Researcher: The target is a cadherin domain of human protocadherin alpha-9.
Target sequence: QLHYSVPEEAEHGTFVGRIAQDLGLELAELVPRLFQLDSKGRGDLLEVNLQNGILFVNSRIDREELCGRSAECSIHLEVIVDRPLQVFHVDVEVKDINDNPPVF
Starting binder design: MSSQQQLSEEEMARIIERTVEKADPETAEKFLKFLKRIIEKNDPNNPNLRVLAKAYERVAKKQQQQQRRKSSSG

Here is the predicted structure of the unmutated complex.
């Protein structure tokens, strides 16, 4: 549903997106609705600041380690909120910084 | 409509208090376990964890004081 991108080797604190705003969630409801980011085994790379609703890089991203030399590299996340239960799908593409095609 | 702003420690504490006050016991327990899990990660690289932890401690301290007052009754 939501798509973001982040450069490879992005460091801690790098802004990824205004995830709460983009999902139509108010800041005041995030904690009461148990806002959770489920990264399915990649739980340390991305996090959400519950004070401002920003998705950010929590651990330095290494595209080669995460995806090898694959042409496509994405981190698939689920946002889970309760009361009522809702699940949102979020994809974060990890862009190869040196993936510029040289001509000559 | 919500704007892109940041909640203060006081606002977080009030939200936590209201959430606990409105909830039935099962929901309140689930909510407090959720907060405890987040706070236990206490990562200095995530400033949200510090503010949330302070807000949680204020609520927990307040509830502890209320329990002490009730336990003295004969």
């Amino acid at each position: 549903q939501l798509h973001y991108s982040v450069p490879e080797e992005a460091e801690h604190g790098t802004f990824v997106g205004r995830i709460a705003q983009d999902l139509g969630l108010e800041l005041a409801e995030l904690v009461p609705r148990l806002f959770q980011l489920d990264s399915k085994g990649r739980g340390d790379l991305l996090e959400v600041n519950l004070q401002n609703g920003i998705l950010f890089v929590n651990s330095r991203i290494d595209r080669e380690e995460l995806c090898g030399r694959s042409a496509e590299c994405s981190i698939h996340l689920e946002v889970i909120v309760d009361r009522p239960l809702q699940v949102f799908h979020v994809d974060v593409e990890v862009k190869d910084i040196n993936d510029n095609p040289p001509v000559f | 409509m919500s704007s892109q702003q940041q909640l203060s420690e006081e606002e977080m504490a009030r939200i936590i208090e209201r959430t606990v006050e409105k909830a039935d016991p099962e929901t309140a327990e689930k909510f407090l376990k959720f907060l405890k899990r987040i706070i236990e990660k206490n990562d200095p690289n995530n400033p949200n964890l510090r503010v949330l932890a302070k807000a949680y401690e204020r609520v927990a301290k307040k509830q502890q004081q209320q329990q002490r007052r009730k336990s003295s009754s004969g």
Structures and outcomes alike are computed: each verdict on binding is a model's prediction, not a measurement. The first variant is L7F + K41R + V51I. What do those residues touch, and how does it fare?

Modeller: L7 sits in the loop before helix 1. Its side chain rests against the target's L27, and its backbone hydrogen-bonds to the target's Q51. K41, on helix 2, forms a salt bridge with the target's E47, while V51, on helix 3, touches the target's Q51. Predicted binding is much weaker, so the start remains the best design so far. The model can't place this variant with confidence, so no new contacts can be read. Size may be the trouble, since F7 and I51 are both bulkier than the residues they replace.

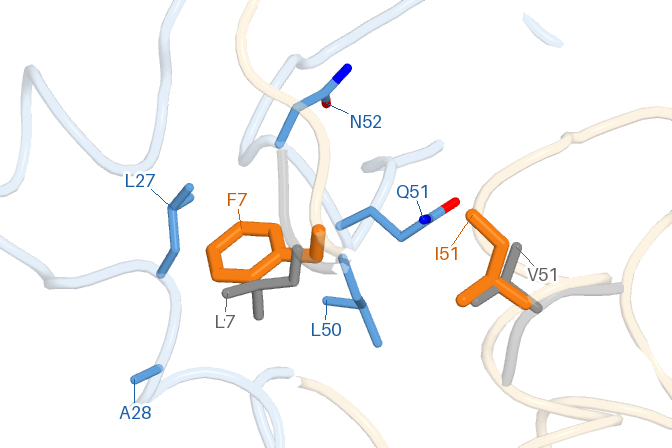
L7F and V51I laid onto the earlier design's pose, with old side chains in gray, new ones in orange and target residues L27, A28, L50, Q51 and N52 in blue. Dashes in these pictures mark polar contacts in a single prediction; only those that persist from model to model count as bonds in the text.

Researcher: Next, from the same start, Q4M + L7E + F34H.

Modeller: Q4, in the first loop, has no steady contact. L7 has the contacts just described, and F34, on helix 2, lies against the target's L34 and Q36. The variant underperforms the best design so far in silico by a wide margin and is dropped. Again the pose is too uncertain to show what the new residues touch. A likely factor is polarity: E7 would bring a charge to a spot where leucine met leucine, and H34 is more polar than phenylalanine.

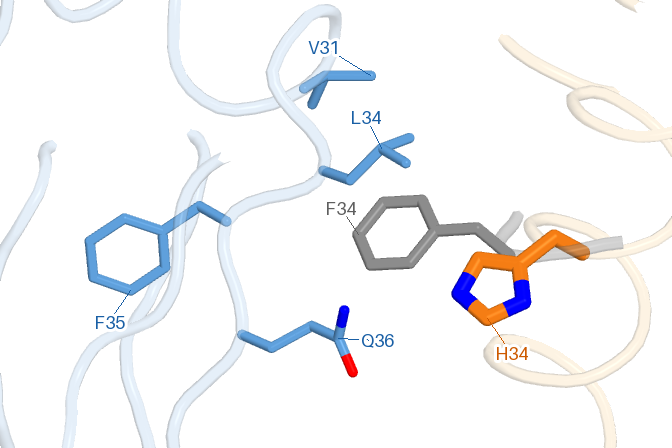
F34H laid onto the earlier design's pose, with target residues V31, L34, F35 and Q36.

Researcher: What about M1K + L7W + N48Y?

Modeller: M1 touches nothing steadily. L7 is the loop residue against the target's L27, and N48, on helix 3, meets the target's N49 and L50, with its side chain hydrogen-bonded to the backbone of L50. There is a large predicted loss, and the start stays in place. No trustworthy arrangement emerges for the new side chains. W7 and Y48 are both much larger than their predecessors, so crowding is a reasonable guess.

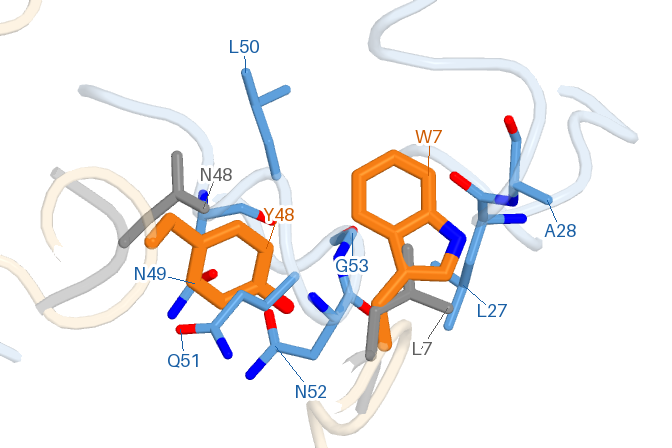
L7W and N48Y laid onto the earlier design's pose, with target residues L27, A28, N49, L50, Q51, N52 and G53.

Researcher: Now I15V + P47A + V51M, still on the start.

Modeller: I15, on helix 1, nestles against the target's A28 and P32. P47, at the beginning of helix 3, only grazes the target's N49 and Q51, and V51 touches Q51. Predicted binding is sharply reduced, and the variant is not kept. Its pose is unreliable, so the contacts are unknown. V15 and A47 are smaller than what they replace and might leave gaps, but the three mutations can't be separated.

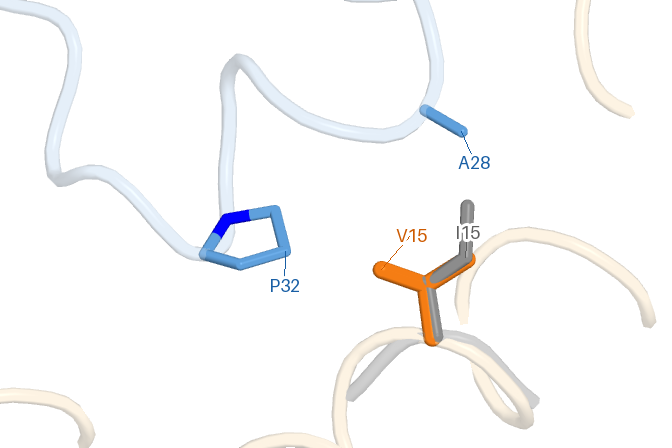
I15V laid onto the earlier design's pose, with target residues A28 and P32.

Researcher: And S2R + L7F + F34M?

Modeller: S2 has no steady contact, L7 holds the target's L27 and Q51, and F34 covers the target's L34 and Q36. The modelled interaction gets far weaker, leaving the start as the best design so far. The model doesn't settle on a dependable pose. M34 gives up the aromatic ring, which may matter, though L7F is present here too and either could contribute.

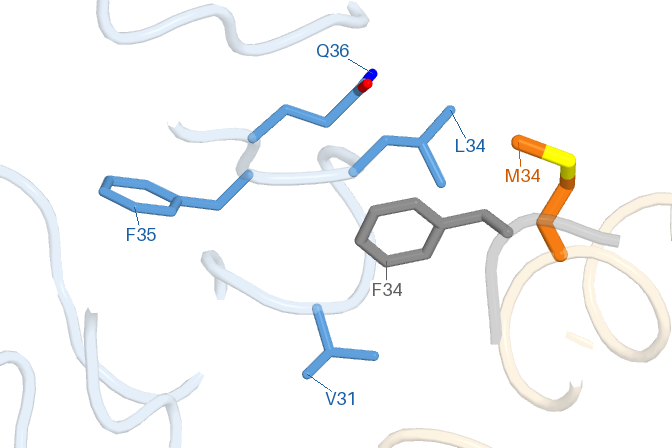
F34M laid onto the earlier design's pose, with target residues V31, L34, F35 and Q36.

Researcher: Take Q4Y + Q6K + K30Y.

Modeller: Q4 is free of steady contacts. Q6, in the same loop, touches the target's Q51 and N52. K30, on helix 2, sits against the target's L34 and makes a salt bridge with its D82. Predicted binding is much weaker, and the mutations are discarded. With the placement in doubt, there are no new contacts to report. One plausible cost is that Y30 has no charge to pair with D82.

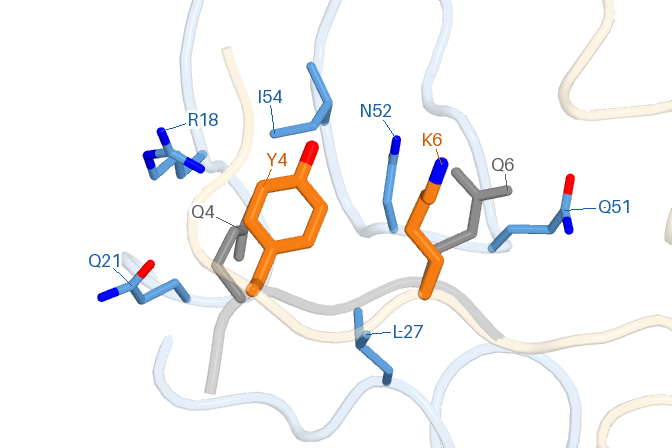
Q4Y and Q6K laid onto the earlier design's pose, with target residues R18, Q21, L27, Q51, N52 and I54.

Researcher: Then Q4G + N46S + V51L.

Modeller: Q4 again has no steady partner. N46, in the loop before helix 3, lies against the target's F56, and V51 touches the target's Q51. This variant falls far short of the best design so far in silico, so the start is retained. Its pose can't be relied on. S46 is shorter than asparagine and may reach F56 less well, but that is only an inference.

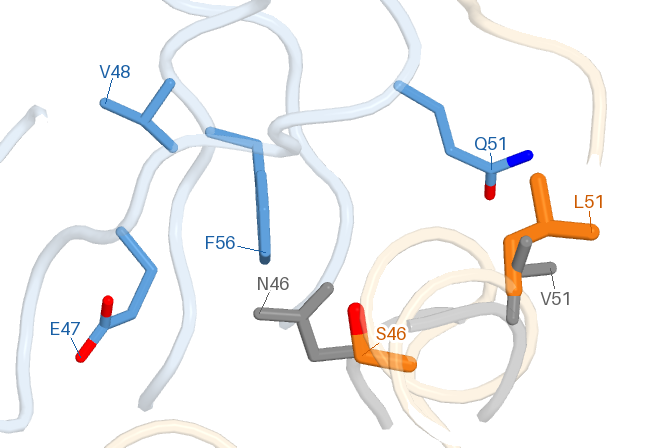
N46S and V51L laid onto the earlier design's pose, with target residues E47, V48, Q51 and F56.

Researcher: How does M1G + I15L + I38R do?

Modeller: M1 has no steady contact, I15 sits against the target's A28 and P32, and I38, on helix 2, just brushes the target's L50. Predicted binding is plainly improved, and this variant becomes the best design so far. L15 keeps both of its predecessor's contacts, G1 only grazes the target's E26, and the side chain of R38 hydrogen-bonds to the backbone of the target's F35. Elsewhere, the binder's D43 gains a hydrogen bond to the target's N58, while N48 loses touch with N49. R38 probably helps, because arginine can form hydrogen bonds that isoleucine's side chain cannot, but no variant isolates it.

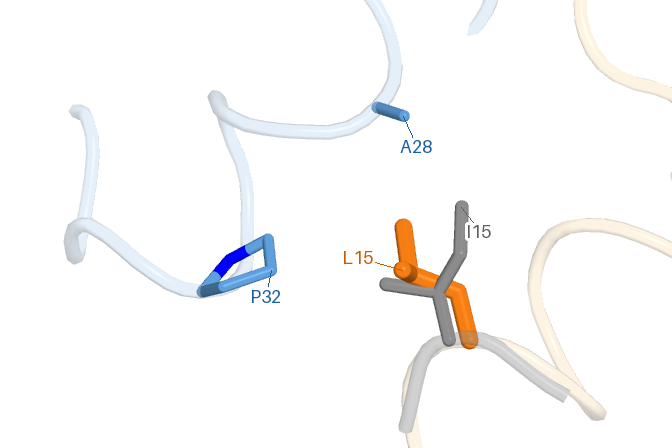
I15L, with target residues A28 and P32.

Researcher: Building on that one, E9F + L15Y + F34W.

Modeller: E9, on helix 1, skims the target's Q51. L15 holds the target's A28 and P32, and F34 now touches the target's L34 and F35. The result is a large predicted loss, so the previous variant stands. The model has no firm placement for it. All three new residues are bulky aromatics, and the interface may lack room for them.

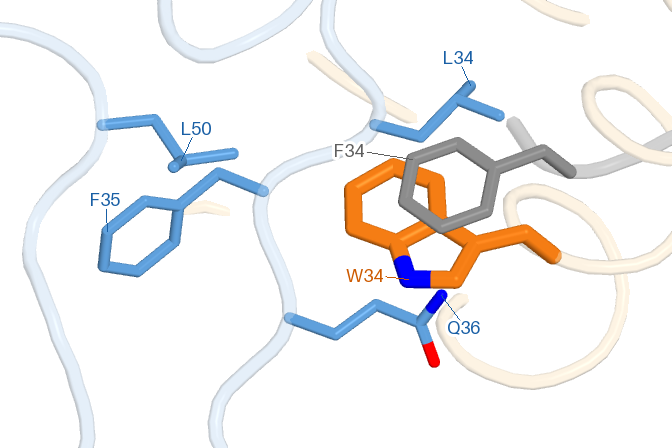
F34W, with target residues L34, F35, Q36 and L50.

Researcher: From the same best design, S2P + Q4G + Q6E.

Modeller: S2 touches nothing steadily, Q4 grazes the target's L27, and Q6 contacts the target's Q51 and N52. This one outperforms its parent in silico by a clear step and is carried forward. Yet the contacts of all three positions are the same as before: P2 has none, G4 still grazes L27, and E6 still meets Q51 and N52. E6 adds a negative charge at nearly the same size, but the contacts don't explain the gain.

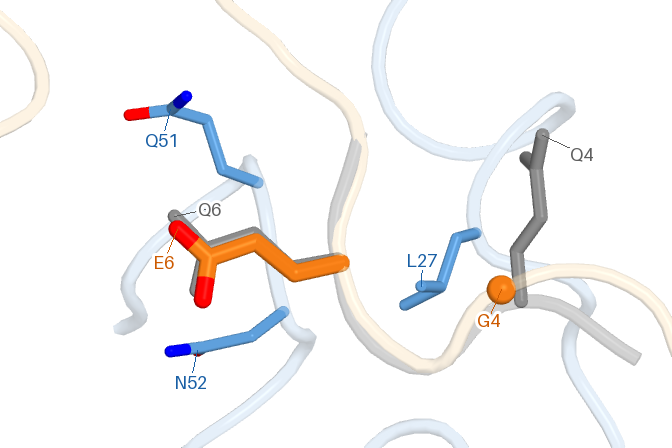
Q6E and Q4G, with target residues L27, Q51 and N52.

Researcher: On top of that, Q5G + M12F + P47Q?

Modeller: Q5 lightly touches the target's L27, Q51 and N52. M12, on helix 1, lies against the target's V31, L50 and Q51, and P47 now rests on the target's F56. Predicted binding is greatly reduced, and the parent is kept. G5 and F12 retain their contacts, but Q47 loses F56 and the whole pose shifts. The K30 salt bridge with the target's D82 and the D43 hydrogen bond to its N58 both disappear. Swapping proline for polar glutamine beside F56 may contribute.

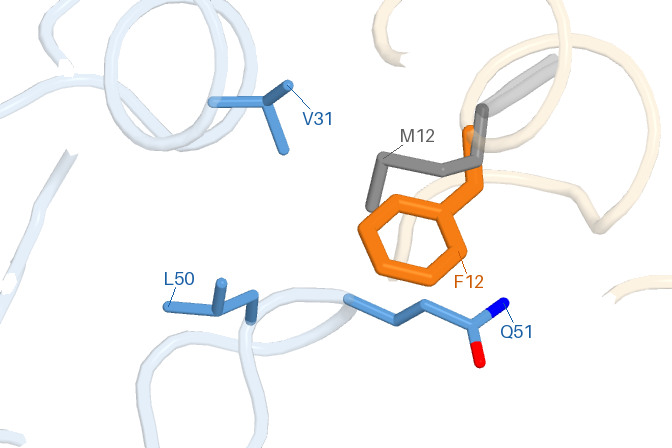
M12F, with target residues V31, L50 and Q51.

Researcher: Try E6D + N45V + N46H.

Modeller: E6 contacts the target's Q51 and N52. N45, in the loop before helix 3, touches the target's H12 and hydrogen-bonds to it through its own backbone. N46 grazes the target's E47, F56 and N58. The modelled interaction becomes much weaker, and the mutations are not adopted. The predicted pose is too vague to read. D6 keeps the charge but is shorter than glutamate, so lost reach is one possibility.

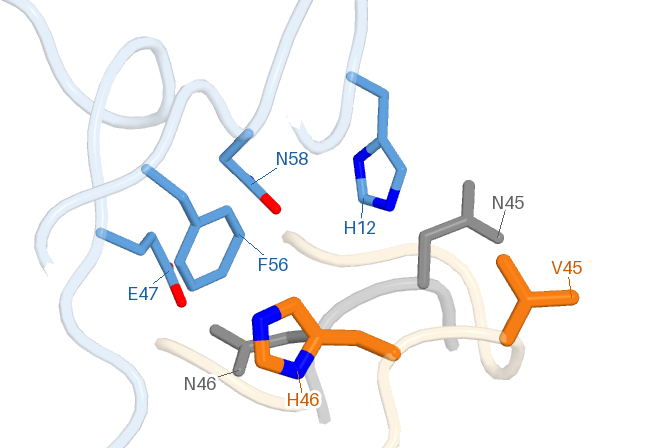
N46H and N45V, with target residues H12, E47, F56 and N58.

Researcher: And E6D + F34W + R38L, on the same parent?

Modeller: E6 is as just described, and F34 touches the target's L34. R38 hydrogen-bonds to the backbone of the target's F35 and forms a salt bridge with its E47. The variant underperforms heavily in silico and goes no further. D6 keeps Q51 but not N52. W34 gains the target's F35, Q36 and L37, including a hydrogen bond to the backbone of L37, yet these extras don't rescue the design. L38 still touches E47, but it has no charge to pair with it, a likely part of the loss. The pose also shifts, and K30 lets go of D82.

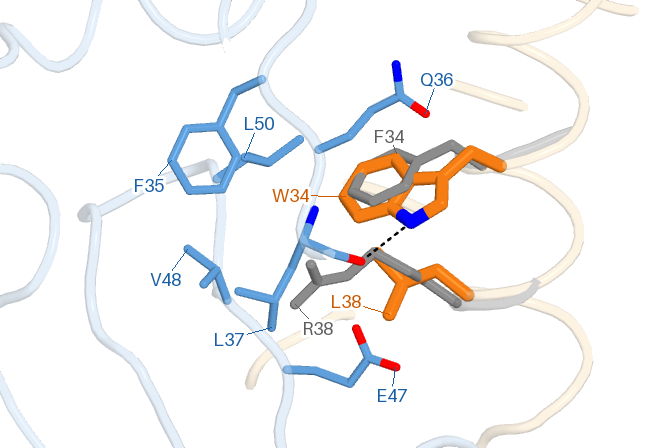
F34W and R38L, with the old binder laid onto the new pose and target residues F35, Q36, L37, E47, V48 and L50.

Researcher: What happens with L7F + L35Q + N46S?

Modeller: L7 still lies against the target's L27 and bonds to Q51 through its backbone. L35, on helix 2, grazes the target's V31, and N46 brushes E47, F56 and N58. Predicted binding drops a long way, and the best design so far is unchanged. No new contacts can be trusted. Q35 would place a polar side chain near greasy V31, which may be unfavorable.

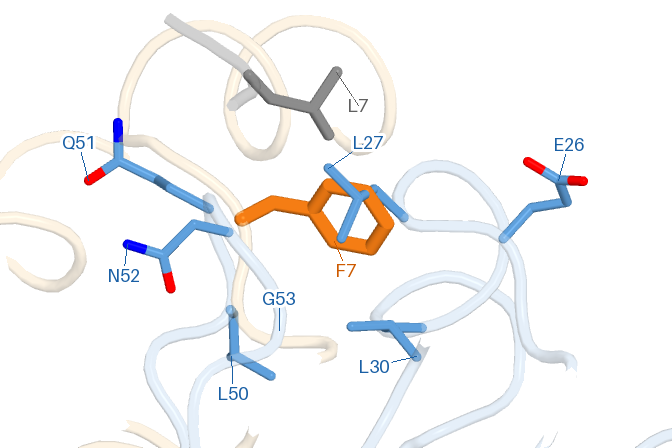
L7F laid onto the earlier design's pose, with target residues E26, L27, L30, L50, Q51, N52 and G53.

Researcher: Next is T19E + F34A + N42Y.

Modeller: T19, on helix 1, sits against the target's P32, F34 touches its L34, and N42, in the loop after helix 2, has no steady contact. There is a clear predicted gain, and this variant takes over as the best design so far. E19 keeps P32 and adds a salt bridge with the target's R83. A34 still reaches L34, and Y42 grazes E47 and L50. N46 now hydrogen-bonds to E47, while K30 loses D82 and R38 trades its E47 salt bridge for a hydrogen bond to the backbone of L34. The opposite charges of E19 and R83 are the likeliest help, though the three mutations came together.

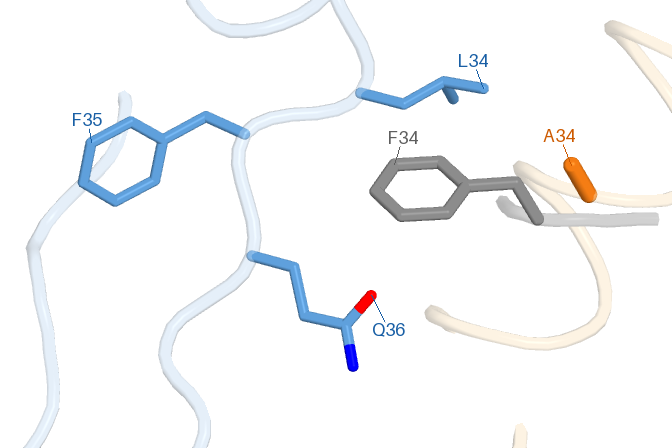
F34A, with target residues L34, F35 and Q36.

Researcher: Starting from that, S3P + E9D + M12F.

Modeller: S3 grazes the target's R18, E9 skims its Q51, and M12 covers V31 and L50. Predicted binding is far weaker, so the parent holds its place. P3 has no steady contact, but D9 gains a hydrogen bond to Q51, and F12 touches Q51 as well as V31 and L50. The pose shifts, costing A34 its contact with L34. The new contacts at the mutated positions don't explain so large a loss.

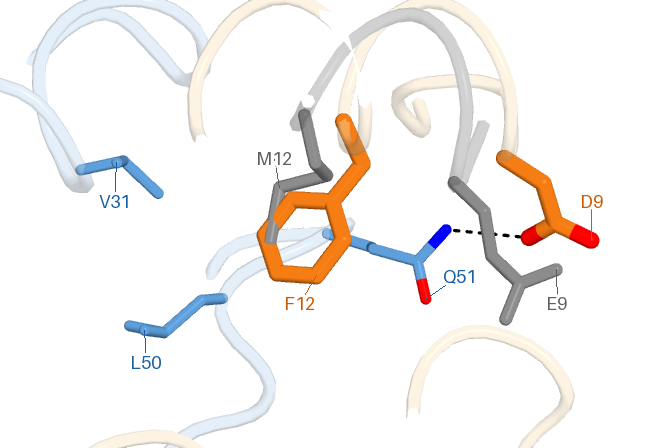
M12F and E9D, with target residues V31, L50 and Q51.

Researcher: Which design finishes on top?

Modeller: The variant that added T19E + F34A + N42Y, which also carries M1G, I15L, I38R, S2P, Q4G and Q6E. Its predicted binding is far stronger than the start's, with a confidently modelled interface.
Final design: GPSGQELSEEEMARLIEREVEKADPETAEKFLKALKRRIEKYDPNNPNLRVLAKAYERVAKKQQQQQRRKSSSG

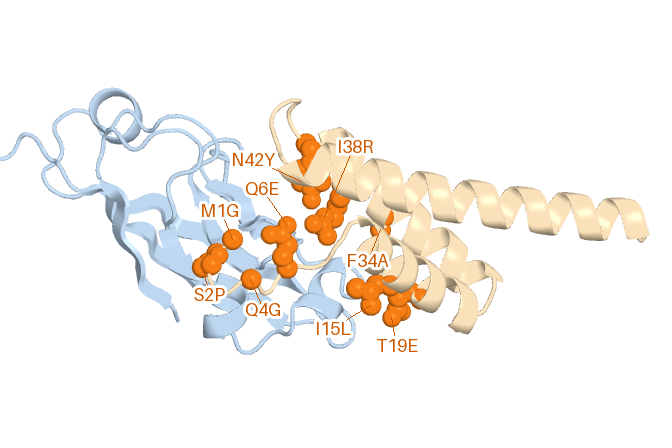
The whole final complex, with the target in pale blue, the binder in pale orange and the side chains that differ from the start as orange spheres.

Researcher: So what does this target want from a binder?

Modeller: The predictions favor a greasy core with polar contacts around it. In the first loop, leucine at 7 sits against the target's L27 while its backbone bonds to Q51. Phenylalanine, tryptophan and glutamate there all appear only in losing variants. Position 6 does best with glutamate; lysine and the shorter aspartate occur only in losses.

On helix 1, M12 covers the target's V31 and L50, and both variants with phenylalanine there lose. Position 15 favors a mid-sized aliphatic residue beside A28, with leucine in the best design and valine and tyrosine only in losses. Glutamate at 19 can pair with R83.

On helix 2, alanine at 34 is enough to touch the target's L34, whereas histidine, methionine and tryptophan all lose in company. Arginine at 38 offers hydrogen bonds to the target's backbone. The K30 salt bridge with D82 looks dispensable, since the best design lacks it.

Around helix 3, the predictions favor keeping N46 near E47, P47 on F56, N48 bonded to the backbone of V48 and L50, and V51 against Q51. Every replacement tried at these four positions sits in a losing variant.

What to avoid, then, is extra bulk in the core, polar residues facing greasy ones, and lost charge near E47. Since mutations always came in threes, each of these lessons is a lean, not a proof.